Q: The site on this target features a phenylalanine on a helix, close to a glutamate and a histidine. What protein is it, and what binder do we start with?

A: It is a VapC family toxin from a type II toxin-antitoxin system of Sphingomonadales, possibly just one domain, paired with a 78-residue minibinder. Every structure and outcome here is computed, not measured.

Q: These are the sequences, then.

Target: MASPESPLLLDTHVLVWAATGDPRLERIDIALLRDPARDLCVNAVVAFELADLQSRGRIALSEPIEFLQQHMDLRLIDFPTACWQIAATLPPIHGDPIDRMLIAHALHAGMTLVTADPIIRRYPVACA

Starting binder, our first lead: QPLTVEQKEELARKIHRLLREAGYDPSEQKDFQKVMENPRVGKALIKFLREEGVPIANDDDYQKFMSAVHVILFMGRR

Backbone model:
């Protein structure tokens, strides 16, 4: 169970669903995204993925991440270099390198990873 | 020329009131979905937005504008 004090790290899908009103947003605890007491964090990897999706026309959002940052009160954070070593040593349960980097970052920084991916829950990482 | 954030916020508030009067709460995820799936509501909102000066040429423009509206209404700032 996620602590209300721990920072929340958003995966790319959750960020996109929140930004577009996608019905799949109901797969997570939406109240967490709206709680002003919780830090909502987006790391550089997720920020890049969002920008890449926008540039390819893959999502119905023309606003830059700064718009989301303003209205969702997002904290944009760096991806620590040390996290590549953590990601490299994770058990091979998940094959997606982006998800492995997110798991590593959440473990490294003591964050709760907000995701609908049930495979991620098989790791010893706090999930919401 | 693009709308300012403040102009989008004002339009989002007007849309919120119009939708609430029609029986929707667009700050609720499932009601936002109902709005986006309803062609009659969509046509009315596109007409309203065009009258307010928003350049809506097609469904993609409408979807993108309503994504911004969703962020403003759903996520809410203090």
């Amino acid at each position: 169970m996620a602590s209300p004090e721990s920072p929340l790290l958003l995966d790319t899908h959750v960020l996109v669903w929140a930004a577009t009103g996608d019905p799949r947003l109901e797969r997570i605890d939406i109240a967490l995204l709206r709680d002003p007491a919780r830090d909502l964090c987006v790391n550089a990897v997720v920020a890049f993925e969002l920008a890449d999706l926008q540039s390819r026309g893959r999502i119905a959002l023309s606003e830059p991440i700064e718009f989301l940052q303003q209205h969702m009160d997002l904290r944009l954070i760096d991806f620590p270099t040390a996290c590549w070593q953590i990601a490299a040593t994770l058990p091979p349960i998940h094959g997606d390198p982006i998800d492995r980097m997110l798991i590593a970052h959440a473990l490294h920084a003591g964050m709760t990873l907000v995701t609908a991916d049930p495979i991620i829950r098989r790791y010893p990482v706090a999930c919401a | 020329q693009p709308l300012t954030v403040e102009q989008k916020e004002e339009l989002a508030r007007k849309i919120h009131r119009l939708l609430r009067e029609a029986g929707y709460d667009p700050s609720e995820q499932k009601d936002f979905q109902k709005v986006m799936e309803n062609p009659r509501v969509g046509k009315a909102l596109i007409k309203f937005l065009r009258e307010e000066g928003v350049p809506i040429a097609n469904d993609d423009d409408y979807q993108k504008f309503m994504s911004a509206v969703h962020v403003i209404l759903f996520m809410g700032r203090r």

Binder K8 forms a salt bridge with target E63, and binder V71 nestles among target A19, F67, L68 and H71. What happens to affinity with K8E+V71P?

A: Predicted affinity falls sharply, and no reliable binding arrangement emerges. Glutamate could repel target E63, and proline could distort the binder's fourth helix.

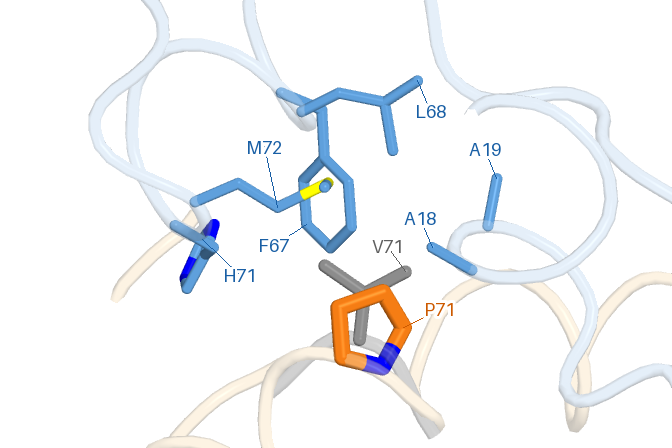
V71P laid onto the earlier pose near target A19, F67, L68 and H71, with the old side chain gray, the new orange and target residues blue. In every panel, a dashed line is a polar contact in that particular model; a bond that most other predictions lack is treated as absent in the text.

Q: Binder Q29 hydrogen-bonds to the backbone of target G21 and D22 and touches E26, while binder M75 rests on target L33 and M72. Is Q29E+M75Y harmful or helpful?

A: Very harmful, the prediction suggests, leaving the docking uncertain. Glutamate cannot donate hydrogen bonds as glutamine does, and tyrosine may be too bulky.

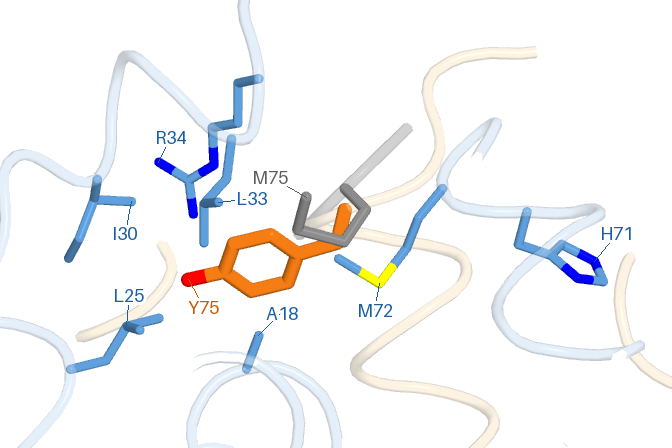
M75Y near target L33 and M72.

Q: Binder E9 hydrogen-bonds to target H71, binder K30 grazes target E26, and binder Q33 bonds to that glutamate and touches target P23. What's the likely effect of E9L+K30V+Q33M?

A: Likely a large loss in binding, with no dependable placement. Removing these polar groups together may cost too much.

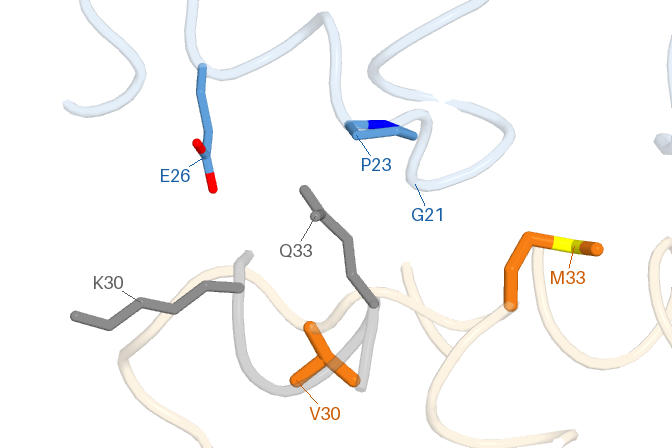
Q33M and K30V laid onto the earlier pose near target P23 and E26.

Q: Binder A68 touches target F67. Is E9R+A68E, which also replaces the partner of target H71, a stronger binder than the current lead?

A: No, it is predicted to be weaker. Binder R9 only brushes target Q70 and H71. Binder E68 bonds to target S62 but sits near the like charge of E63, which may outweigh that gain.

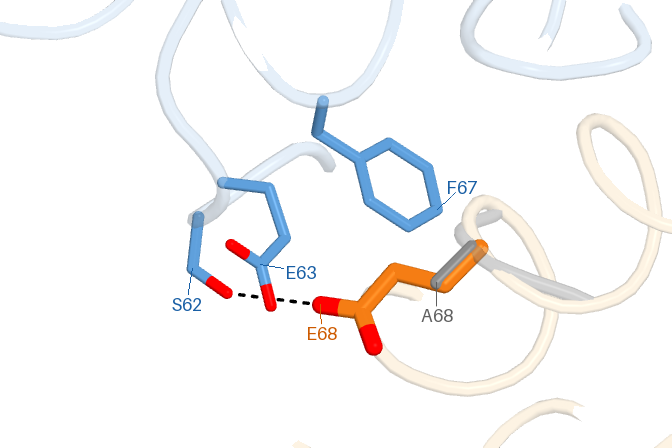
A68E near target S62, E63 and F67.

Q: Binder K30 and R77 only skim target E26 and H71, respectively. Say what K30F+R77Y does to the interaction.

A: It is expected to loosen it greatly, and the binder has no clear position. Such faint original contacts don't explain the loss.

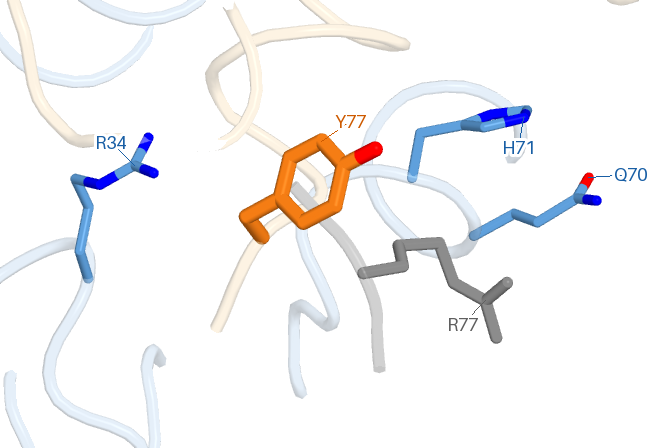
R77Y near target R34, Q70 and H71.

Q: Binder K64 lies against target A60, and binder A68 against target F67. What's the verdict on K64E+A68I?

A: Favourable: predicted binding improves, and this becomes the current lead. Binder E64 keeps that contact and adds a hydrogen bond to target S62. Binder I68 covers target E63 and F67, plausibly filling space that alanine leaves empty. Either mutation could be responsible.

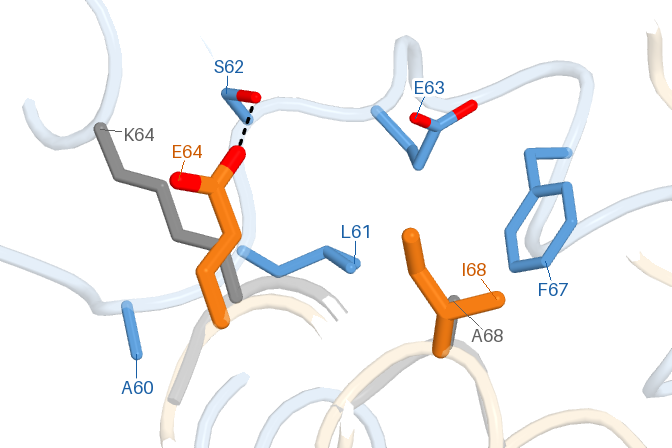
K64E and A68I near target A60, S62, E63 and F67.

Q: Binder V5 grazes target Q70 and H71. Binder H70 bonds to the backbone of target A18 and G21, and binder F74's backbone bonds to target R34. How does affinity respond to V5T+H70F+F74V?

A: Computed affinity rises, so all three carry forward. Binder F70 lies across target A18, G21 and L25, a largely nonpolar patch that may prefer phenylalanine. Binder T5 and V74 keep their predecessors' contacts, and binder R77 gains a salt bridge with target D73.

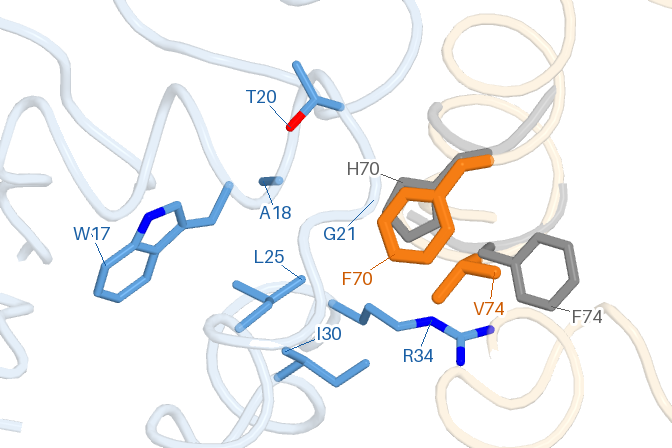
H70F and F74V near target A18, G21, L25 and R34.

Q: Binder Q33 touches target P23, and binder M75 meets target A18, L33 and M72. Does Q33F+M75V hurt or help?

A: Neither, going by the prediction, so the current lead stays. Binder F33 spreads over target G21, D22, P23 and E26, while the shorter V75 loses target L33. The changes may offset each other.

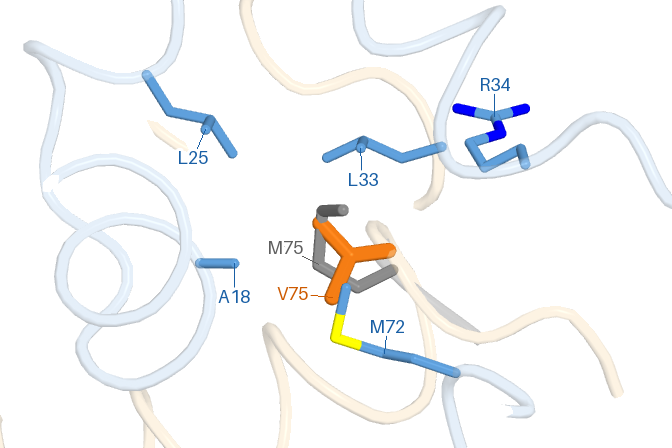
M75V near target A18, L33 and M72.

Q: Binder F70 reaches target L25, and binder V71 sits among target A19, F67, L68 and H71. What should we expect from F70Y+V71T?

A: Likely a loss in binding. Binder Y70 gives up target L25, and binder T71 gives up target A19 and L68. Hydroxyl groups probably suit these greasy surfaces poorly.

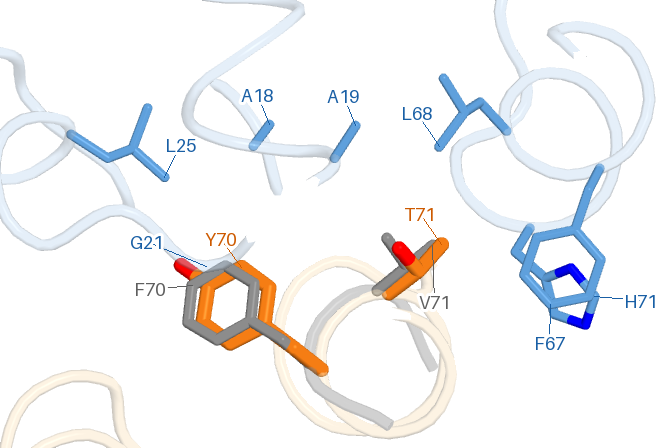
V71T and F70Y near target A19, L25, F67 and L68.

Q: Binder S27 brushes target R34, binder I68 covers target E63 and F67, and binder F70 covers target A18, G21 and L25. Does S27E+I68S+F70M bind more strongly than the current lead?

A: No, it is modelled as far weaker, without a trustworthy docking. Shrinking the isoleucine and removing the ring may strip away too much nonpolar contact.

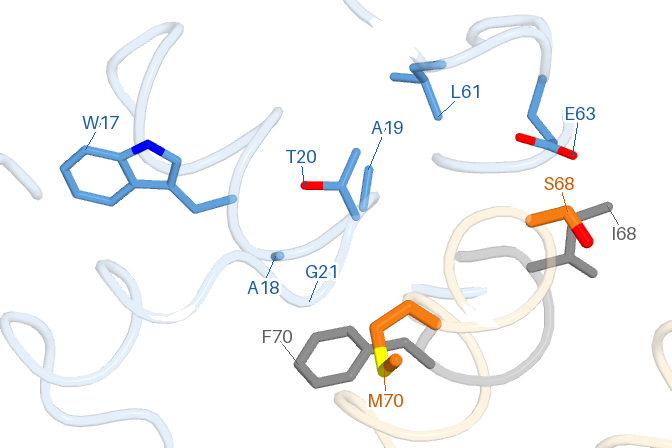
F70M and I68S near target A18, G21 and E63.

Q: Besides its salt bridge to target D73, binder R77 bonds to the backbone of target L33, D35, R38 and M72. Binder I68 still touches target E63 and F67. Say what I68L+R77E does.

A: It loosens the predicted interaction. Binder L68 retains only target F67, and binder E77 makes just a backbone bond to target R34. Glutamate cannot donate to backbone carbonyls or pair with aspartate, which probably matters.

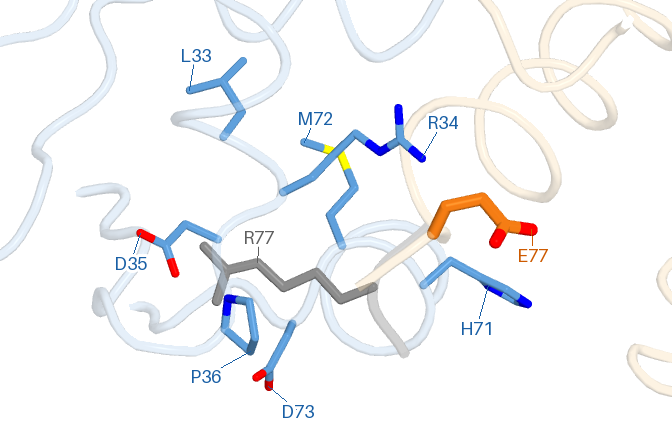
R77E near target R34, D35, M72 and D73.

Q: Binder K30 skims target E26, binder E64 touches target A60 and bonds to S62, and binder F70 lies on target A18, G21 and L25. What's the verdict on K30N+E64D+F70L?

A: Unfavourable, with much weaker predicted binding. Binder N30 still skims target E26, and binder D64 holds target S62 but trades A60 for L61. Binder L70 shifts to target A19 and T20. Leaving the ring's patch may be costly, though this round doesn't isolate it.

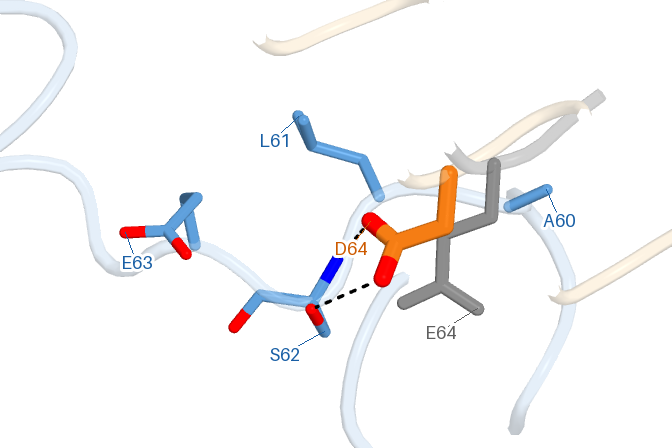
E64D near target A60, L61 and S62.

Q: Neither binder E10 nor I56 makes lasting contact with the target. What happens to affinity with E10A+I56E?

A: Predicted affinity rises, making this the current lead. Neither new residue contacts the target steadily, but binder T5 now bonds to target E63 and touches F67. The effect may be indirect, and the contacts don't reveal its cause.

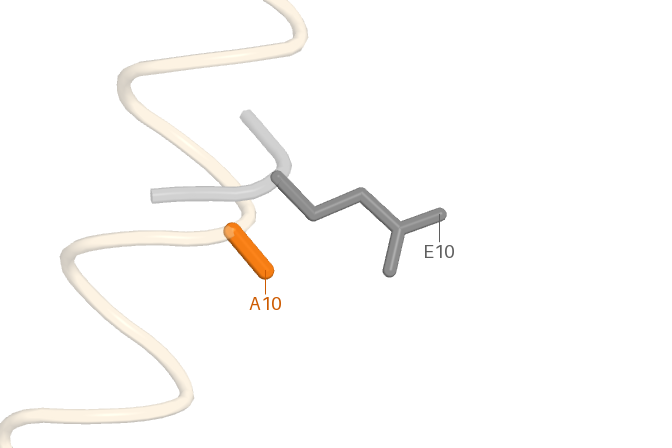
E10A, with no target residue close enough to draw.

Q: Binder Q29 now just grazes target L25, E26 and I30, while binder Q33 touches target P23 and bonds to G21's backbone. Is Q29N+Q33R harmful or helpful?

A: Harmful, according to the prediction. Binder N29 bonds to target E26, and binder R33 keeps glutamine's contacts. Elsewhere, binder R77 loses its salt bridge with target D73, a possible explanation.

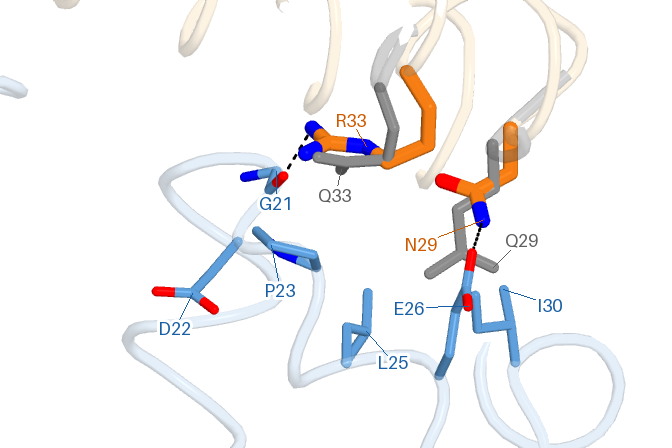
Q33R and Q29N near target G21, P23 and E26.

Q: Binder E9 touches target F67 and bonds to H71, and binder Q33 remains against target G21 and P23. What's the likely effect of E9L+Q33R?

A: Likely no real change, so neither is kept. Binder L9 rests on target F67 and H71, and binder R33 forms a salt bridge with target E26. These may compensate for the lost hydrogen bonds.

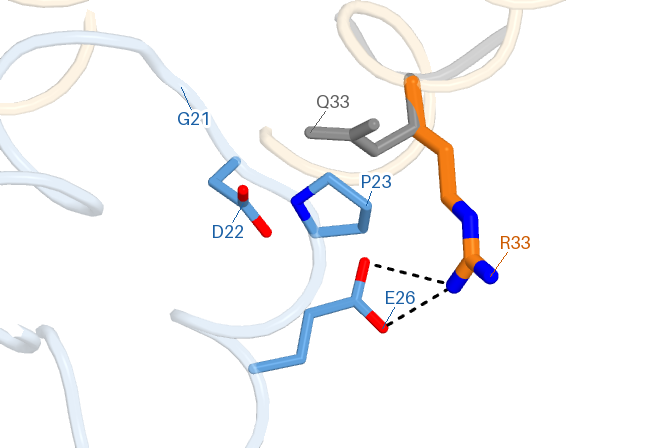
Q33R near target P23 and E26.

Q: Binder T5 bonds to target E63, binder E9 bonds to target H71, and both touch target F67. Is T5H+E9D stronger than the current lead?

A: No, it is expected to be much weaker. Binder H5 merely brushes target Q70, and binder D9 makes no lasting contact. Histidine may fit poorly, and aspartate may be too short.

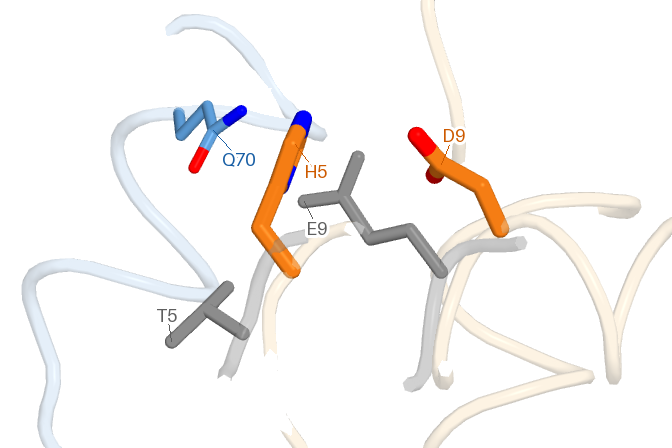
T5H and E9D near target Q70, with the old binder laid onto the new pose.

Q: Binder Q1, E6 and D59 have no stable target contacts. Say what Q1M+E6K+D59E does to the interaction.

A: Nothing notable; the modelled interaction holds, and the current lead stays. The replacements also lack stable contacts, which probably explains it.

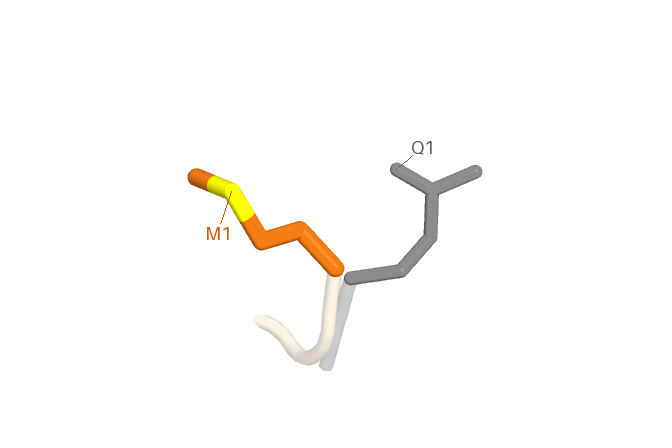
Q1M, with no target residue close enough to draw.

Q: Which design comes out best overall?

A: The one carrying V5T+E10A+I56E+K64E+A68I+H70F+F74V. It has a confidently modelled interface and is predicted to bind far better than the start.

Final binder: QPLTTEQKEALARKIHRLLREAGYDPSEQKDFQKVMENPRVGKALIKFLREEGVPEANDDDYQEFMSIVFVILVMGRR

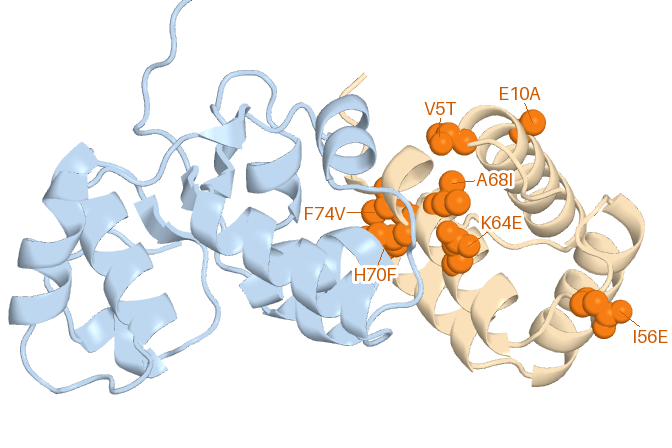
The final complex, with the target pale blue, the binder pale orange and side chains that differ from the start as orange spheres.

Q: What does this target want from a binder?

A: The predictions favor a nonpolar face on the binder's fourth helix: I68 against target F67, F70 across target A18, G21 and L25, and V71 among target A19, F67, L68 and H71. Binder M75 extends that face to target L33 and M72.

They also favor polar anchors around it. Binder T5 and K8 engage target E63, binder E64 bonds to target S62, and binder R77 grips the target's backbone and D73. Binder position 9 seems to need enough reach to meet target F67 and H71, as glutamate and leucine do, while position 33 appears more tolerant.

Designs fare worse with proline or threonine at binder position 71, serine, glutamate or leucine at 68, replacements for phenylalanine at 70, or loss of arginine at 77. All come from combined mutations, so these are cautions about what to avoid, with individual effects still uncertain.